# Reshaping a minibinder against a GIY-YIG nuclease family protein

A tryptophan lies on a strand at one end of the binding site, offering its broad ring to a partner. It belongs to the target, a GIY-YIG nuclease family protein from Pseudoalteromonas, whose site continues through a loop and across helices. The binder has 67 residues in three helices.

Target sequence: MDTDRGTNIYLYVLKLQNSKLYVGQSIEPEKRIKAHFKGKGSAWTRLFPPIEIIKQWDSTFTDWKLAEVEENLITLTLMQKFGWKNVRGGYWSNIDENSTFKGLQKHISLIKEFGLNINDVC

Starting binder: SREEKRKELARKILELLRARFAIIFDGKPPSEEEQRALLETAREVQELAEELGSDEDLLELAARVSQ

All structures and binding changes here are computed predictions, not experimental observations. Each variant mutates the best design so far, initially the starting binder, and each heading names those binder mutations.

## Variant 1: isoleucine 24 to tyrosine, alanine 42 to phenylalanine

Ile24, in the binder's first helix, rests against the target's Lys55 and Trp57. Ala42, in the second, only grazes target Thr60 and Phe61.

The modelled interaction gets much weaker. Both new rings lie against those same partners, but binder Val45 leaves Phe61 and binder Gln46 loses its hydrogen bonds to target Thr62. The bulk at position 42 may push the second helix away from this loop.

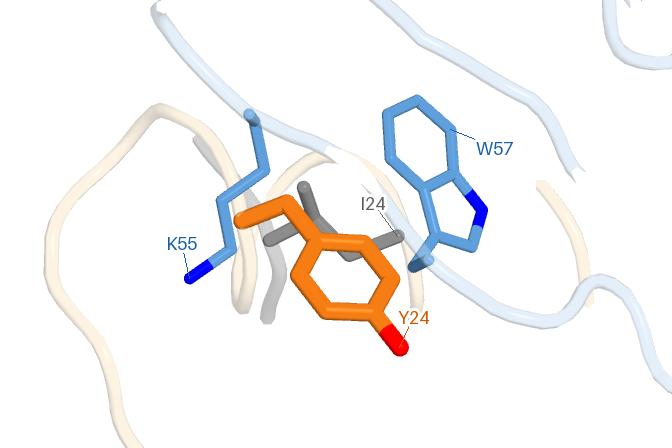
Isoleucine 24 to tyrosine beside Lys55 and Trp57, with the old side chain gray, the new one orange and target residues blue. Here and below, any dashes link polar atoms that lie close in one sampled model; a bond that most other predictions lack is treated as absent in the text.

## Variant 2: isoleucine 13 to arginine, aspartate 55 to alanine, glutamate 56 to valine

Ile13, in the first helix, touches target Leu66. In a binder loop, Asp55 brushes target Lys65, to which Glu56's backbone forms a hydrogen bond.

Predicted binding is far weaker, and no reliable arrangement of the complex emerges. Placing a charge against leucine while removing two acids near lysine could be responsible.

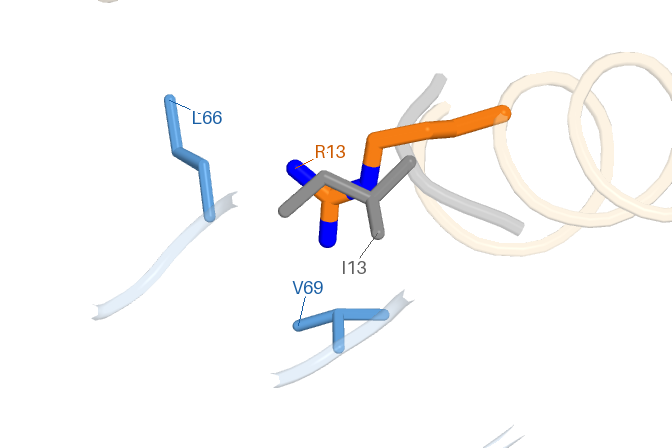
Isoleucine 13 to arginine, with target Leu66 and Val69.

## Variant 3: leucine 39 to tyrosine, glutamate 56 to glutamine, leucine 59 to histidine

Leu39, in the second helix, skims target Thr60, and Glu56's backbone bonds to target Lys65. Leu59, in the third helix, nestles among target Asn72, Tyr91 and Leu110.

This variant is predicted to bind more weakly. Tyr39 meets Thr60, but the binder shifts: Gln56 has no stable partner, His59 makes only glancing contacts, and binder Phe25 leaves the target's strands. Histidine may be too polar to replace this leucine.

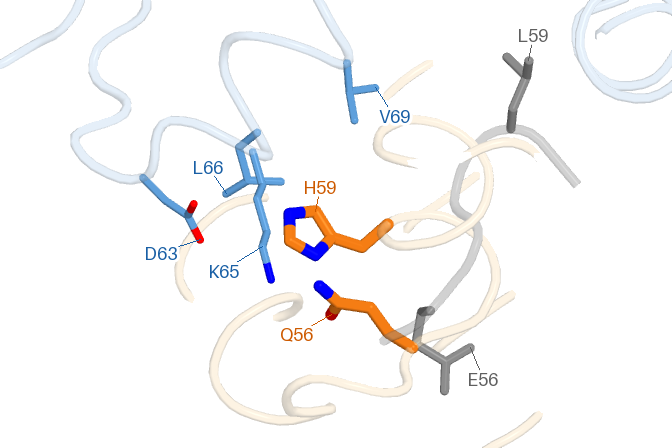
Leucine 59 to histidine and glutamate 56 to glutamine near target Lys65 and Val69, with the old binder overlaid on the new pose.

## Variant 4: phenylalanine 25 to asparagine, glutamine 46 to methionine, alanine 63 to phenylalanine

Binder Phe25 covers target Val13, Lys55, Trp57 and Ile74. Gln46 hydrogen-bonds to target Thr62 and touches Leu66, while binder Ala63 meets target Leu110.

The result is a much weaker modelled interaction, with no dependable placement of the binder. Losing a large nonpolar contact and a hydrogen-bonding amide together is a plausible cause.

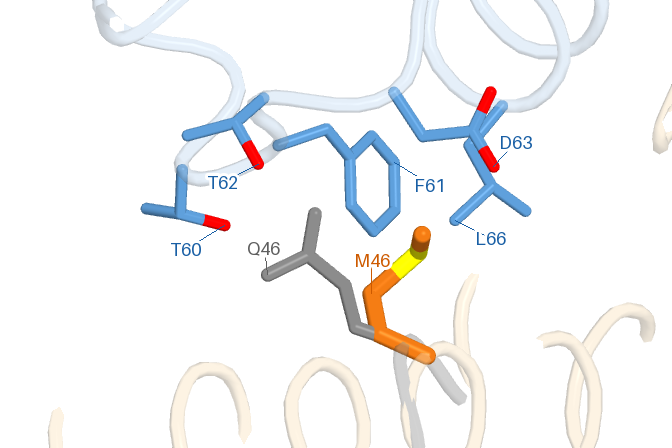
Glutamine 46 to methionine near target Thr62 and Leu66, with the variant overlaid on the earlier design's pose.

## Variant 5: leucine 14 to histidine, leucine 17 to histidine, leucine 59 to isoleucine

In the first helix, Leu14 touches target Phe114 and Leu17 lies against target Val69, Glu70 and Leu73. Binder Leu59 contacts target Asn72, Tyr91 and Leu110.

Predicted binding stays about the same, so the mutations are dropped. In a shifted pose, His14 hydrogen-bonds to Phe114's backbone and His17 to target Thr77. These gains may offset looser packing at Ile59 and lost polar contacts at binder Arg20 and Gln46.

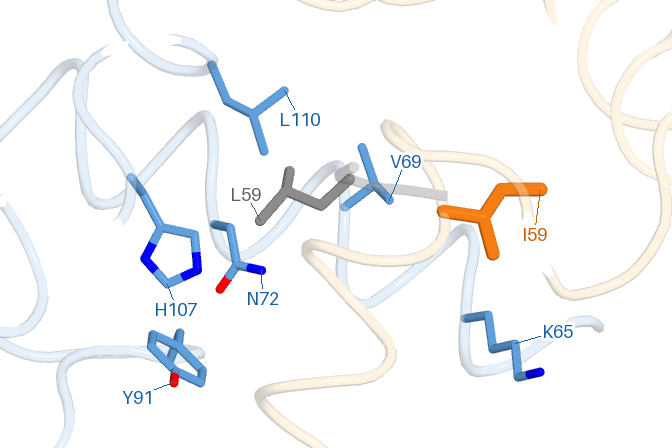
Leucine 59 to isoleucine, with target Val69, Asn72, Tyr91 and Leu110.

## Variant 6: aspartate 26 to methionine, leucine 58 to methionine

Asp26, in the first helix, forms a salt bridge with target Lys81. Leu58, in the third, leans on target Lys65 and Leu66.

The modelled interaction is essentially unchanged, and neither mutation is kept. Met26 finds no steady partner, Met58 touches target Leu66 and Val69, and binder Gln46 gains a bond to target Asp63's backbone. The lost salt bridge appears dispensable.

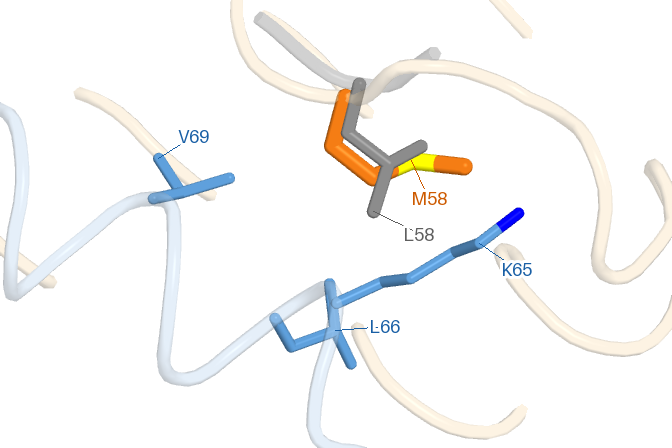
Leucine 58 to methionine beside target Lys65, Leu66 and Val69.

## Variant 7: glutamine 46 to glutamate, leucine 59 to histidine, serine 66 to isoleucine

Binder Gln46 bonds to target Thr62, Leu59 sits among target Asn72, Tyr91 and Leu110, and the third helix's Ser66 just reaches target Glu113.

Binding is predicted to be much weaker. Yet Glu46 bonds to target Thr62 and Asp63, His59 bonds to Asn72, and Ile66 meets target Phe114. The first helix loses some packing, but the contacts do not readily explain so large a drop. Repulsion between Glu46 and Asp63 is one possibility.

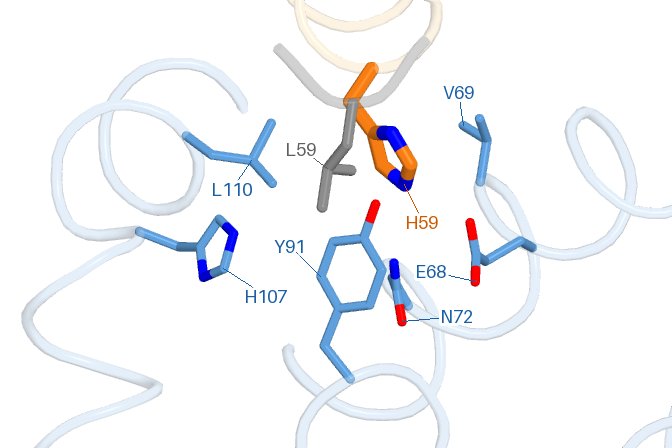
Leucine 59 to histidine among target Val69, Asn72, Tyr91 and Leu110.

## Variant 8: arginine 18 to alanine, phenylalanine 21 to isoleucine, leucine 39 to threonine

Phe21, in the first helix, spans target Ile74, Thr77 and Lys81. Binder Arg18 and Leu39 lightly touch target Phe114 and Thr60, respectively.

The modelled interaction gets weaker. Ile21 retains only Thr77, Ala18 has no lasting contact, and Thr39 remains marginal. Binder Phe25 trades the strands for target Thr77 and Leu78, perhaps moving toward space the missing ring leaves.

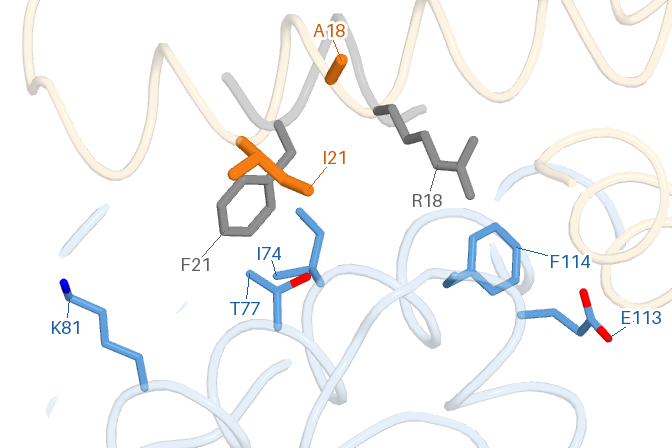
Phenylalanine 21 to isoleucine and arginine 18 to alanine, with target Ile74, Thr77, Lys81 and Phe114.

## Variant 9: arginine 20 to lysine, serine 54 to proline, alanine 63 to glutamate

Arg20, in the first helix, bonds to target Ser59's backbone and pairs with target Glu70. In the binder loop, Ser54's backbone bonds to target Lys65, while Ala63 touches target Leu110.

Together the mutations weaken predicted binding. Lys20 and Pro54 preserve those polar contacts, and Glu63 adds a hydrogen bond to target His107. However, packing against Ser59 disappears, and binder Phe25 loses target Val13 and Lys55. Lysine may be a poor substitute for arginine's broad, flat tip.

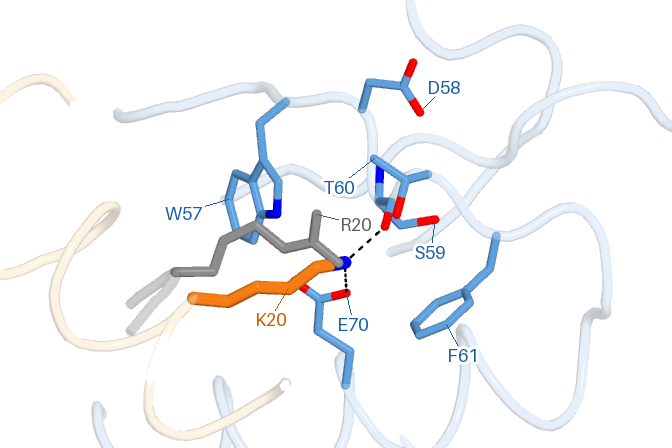
Arginine 20 to lysine near target Ser59, Thr60 and Glu70.

## Variant 10: leucine 14 to methionine, alanine 42 to glutamate, leucine 58 to isoleucine

Binder Leu14 contacts target Phe114, Ala42 grazes target Thr60 and Phe61, and Leu58 rests on target Lys65 and Leu66.

This combination is predicted to bind more weakly. Met14 keeps Phe114, Glu42 bonds to Thr60, and Ile58 meets target Leu66 and Val69. Binder Gln46 and Glu56 each lose a hydrogen bond. As in variant 1, enlarging position 42 may disturb its neighbours.

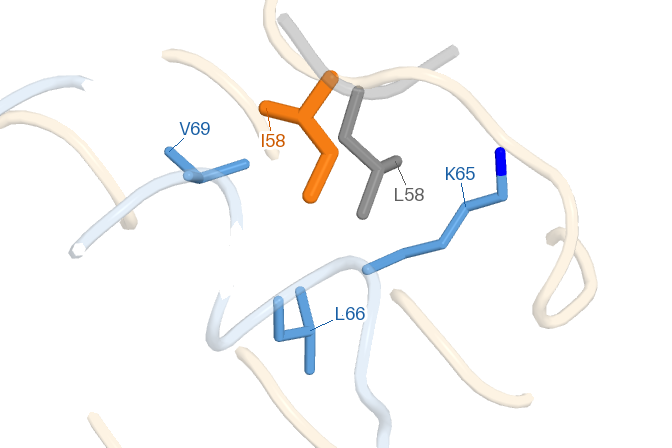
Leucine 58 to isoleucine beside target Lys65, Leu66 and Val69.

## Variant 11: leucine 17 to histidine, isoleucine 24 to tyrosine, serine 54 to proline

Binder Leu17 lies against target Val69, Glu70 and Leu73, and Ile24 against target Lys55 and Trp57. Ser54's backbone bonds to target Lys65.

Predicted binding is stronger, making this the best design so far, with all three mutations carried forward. His17 touches target Leu73 and Ile74 and hydrogen-bonds to Thr77, while Tyr24 and Pro54 keep their predecessors' partners.

Histidine plausibly suits a nonpolar patch bordered by a hydroxyl, and proline may stiffen the loop. Each mutation appeared earlier without an overall gain, so its companions seem to matter.

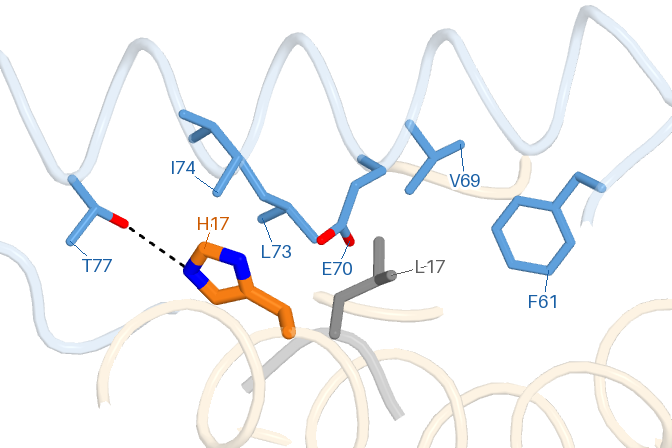
Leucine 17 to histidine among target Glu70, Leu73, Ile74 and Thr77.

## Variant 12: phenylalanine 25 to isoleucine, alanine 63 to glutamate, serine 66 to leucine

Binder Phe25 now covers target Val13, Ile54, Lys55, Trp57 and Ile74. Ala63 touches target Leu110 and Phe114, and Ser66 bonds to the backbone of target Glu113 and Phe114.

Little changes in predicted binding, and the variant is set aside. The binder shifts, Ile25 keeps Val13 and Trp57, Glu63 pairs with target Lys65, and binder Leu66 has no consistent contact. The new salt bridge may compensate for lost packing and hydrogen bonds.

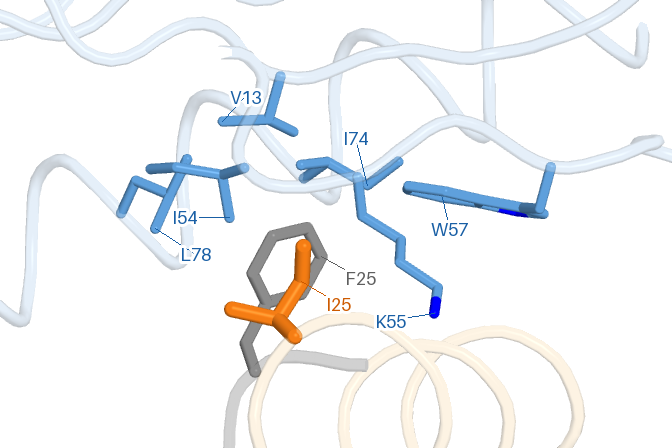
Phenylalanine 25 to isoleucine, with target Val13, Lys55, Trp57 and Ile74.

## Variant 13: leucine 58 to proline, alanine 63 to glutamate, serine 66 to leucine

Along the third helix, Leu58 touches target Leu66 and Val69, Ala63 meets target Leu110 and Phe114, and Ser66 bonds to the target backbone at Glu113 and Phe114.

The modelled interaction gets stronger, and all three mutations join the best design so far. Pro58 keeps the same partners, Glu63 bonds to target His107, and binder Leu66 lies across target Ser109, Leu110 and Glu113. Binder Arg18 gains a salt bridge to Glu113. Proline, often tolerated near a helix's start, may help seat the two mutations shared with variant 12.

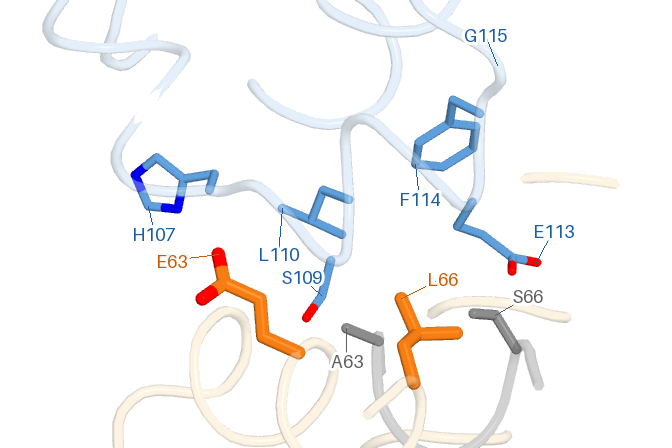
Alanine 63 to glutamate and serine 66 to leucine, with target His107, Ser109, Leu110 and Glu113.

## Variant 14: arginine 20 to methionine, glutamate 63 to asparagine, glutamine 67 to arginine

Binder Arg20 hydrogen-bonds to target Ser59 and Thr60, and Glu63 to target His107. The terminal Gln67 brushes target Ser109.

Far weaker binding is predicted. Met20 touches target Ser59 and Glu70 without hydrogen bonds, Asn63 loses His107, and Arg67 finds no steady partner. Binder Arg18 also loses its salt bridge. Removing polar anchors from two helices probably accounts for the drop.

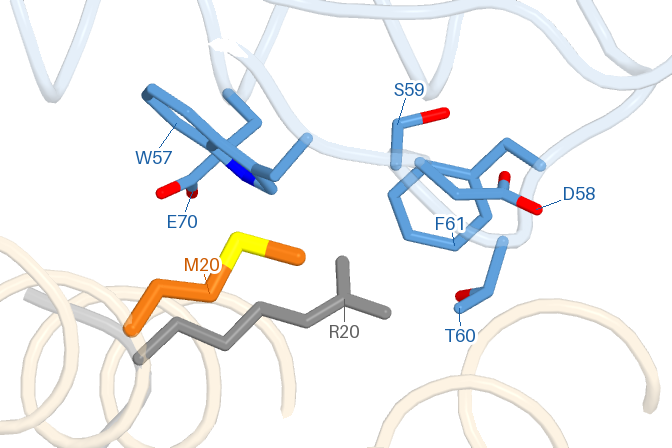
Arginine 20 to methionine near target Ser59, Thr60 and Glu70.

## Variant 15: isoleucine 23 to valine, glutamate 63 to alanine, leucine 66 to valine

Ile23, in the first helix, has no regular target contact. Glu63 bonds to target His107, and binder Leu66 covers target Ser109, Leu110 and Glu113.

The modelled interaction becomes much weaker. Val23 remains uninvolved, Ala63 touches only Leu110, and Val66 no longer reaches that leucine. Binder Glu56 also loses its backbone bond to target Lys65. The shorter side chains likely loosen the third helix's hold.

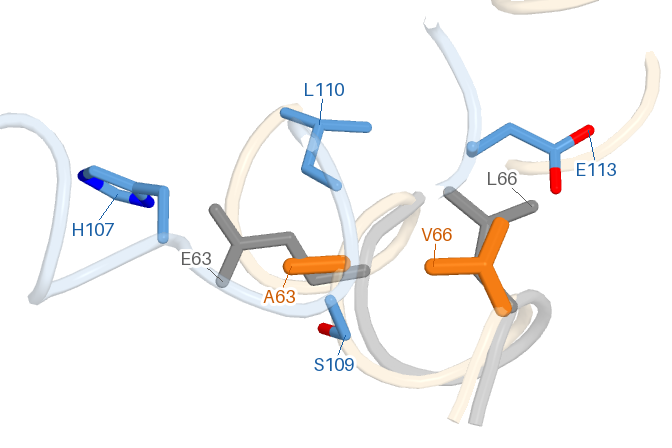
Leucine 66 to valine and glutamate 63 to alanine beside target His107, Ser109, Leu110 and Glu113.

## Variant 16: arginine 20 to methionine, alanine 42 to valine, glutamine 46 to phenylalanine

All three binder positions face one target loop. Arg20 bonds to its Ser59 and Thr60, Ala42 skims its Thr60 and Phe61, and Gln46 bonds to its Thr62.

This variant is predicted to bind much more weakly, and its position on the target is uncertain. Nonpolar replacements presumably leave the loop's polar groups without partners.

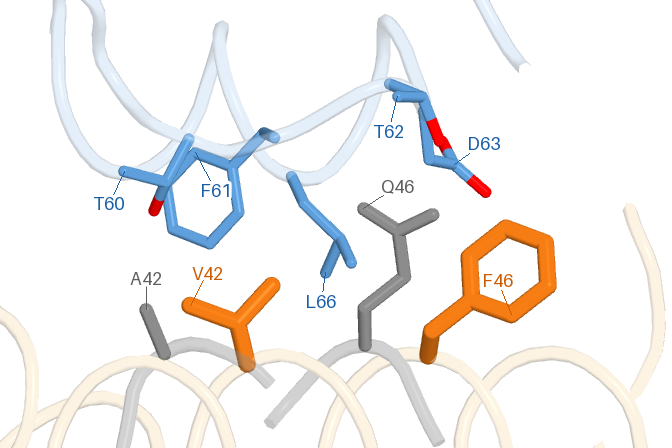
Glutamine 46 to phenylalanine and alanine 42 to valine, with target Thr60, Phe61 and Thr62.

## Variant 17: phenylalanine 25 to isoleucine, alanine 49 to histidine

Binder Phe25 contacts target Val13, Ile54, Lys55 and Trp57. Ala49, in the second helix, touches target Leu66.

The pair is predicted to bind more tightly and enters the best design so far. Ile25 retains Val13 and Trp57, while His49 keeps target Leu66 and adds a hydrogen bond to target Asp63. That bond may outweigh the contacts lost at binder positions 21, 25 and 46, although neither mutation is tested alone.

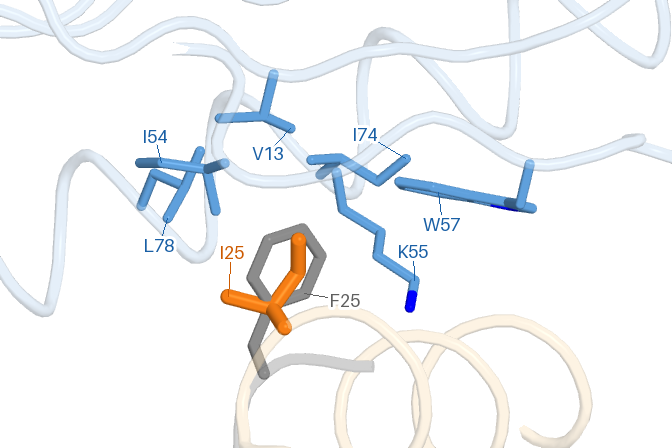
Phenylalanine 25 to isoleucine beside target Val13, Ile54, Lys55 and Trp57.

## Variant 18: arginine 20 to lysine, tyrosine 24 to isoleucine, glutamate 63 to alanine

Binder Arg20 links target Ser59, Thr60 and Glu70. Tyr24 rests on target Lys55 and Trp57, and Glu63 bonds to target His107.

Predicted binding is much weaker, so these mutations are discarded. Ile24 keeps both partners, but Lys20 loses Thr60, Ala63 loses His107, and binder Arg18's salt bridge disappears. A thinner polar network again seems the likely cause.

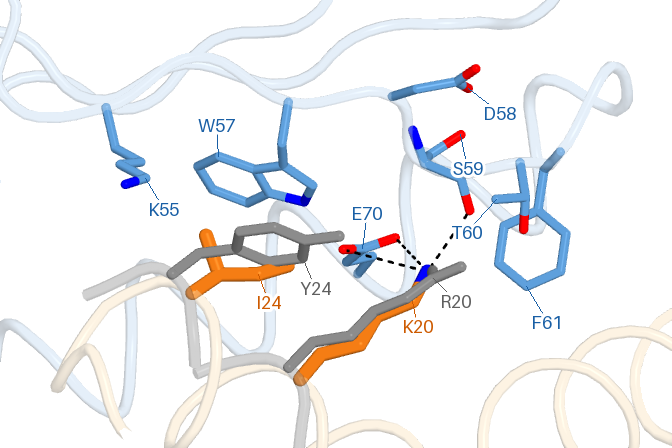
Arginine 20 to lysine and tyrosine 24 to isoleucine, with target Lys55, Trp57, Thr60 and Glu70.

## The final design

Variant 17 is the overall best, with far stronger predicted binding than the start. It carries His17, Tyr24 and Pro54 from variant 11, Pro58, Glu63 and Leu66 from variant 13, and its own Ile25 and His49.

Final binder: SREEKRKELARKILELHRARFAIYIDGKPPSEEEQRALLETAREVQELHEELGPDEDPLELAERVLQ

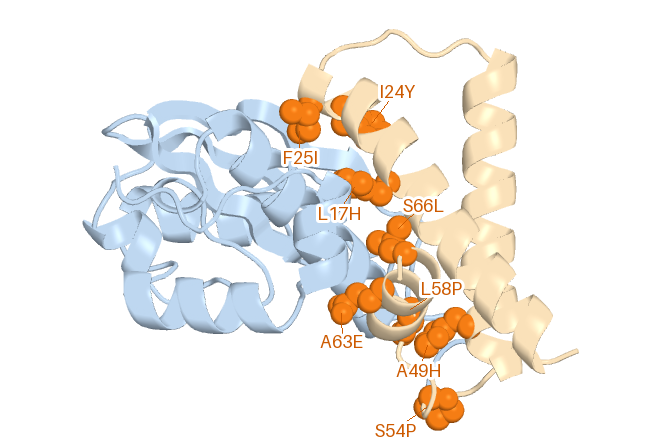
The final complex, with the target pale blue, the binder pale orange and side chains that differ from the start as orange spheres.

## What this target wants from a binder

On the binder's first helix, the predictions favor histidine at 17 for target Thr77, arginine at 18 for Glu113, and arginine at 20 to join Ser59, Thr60 and Glu70. Binder Phe21 supplies a ring against the target helix, while Tyr24 and Ile25 cover target Trp57.

On the second helix, they favor a small residue at 42, glutamine at 46 and histidine at 49, the last two lying against target Leu66. On the third, Pro58 and Leu59 provide nonpolar contact with target Val69, glutamate at 63 reaches target His107, and leucine at 66 covers target Leu110.

The predictions argue against enlarging binder position 42, placing histidine at 59, or replacing Arg20, Gln46 or an established Glu63. Every variant combines mutations, so these preferences are inferred from recurring patterns.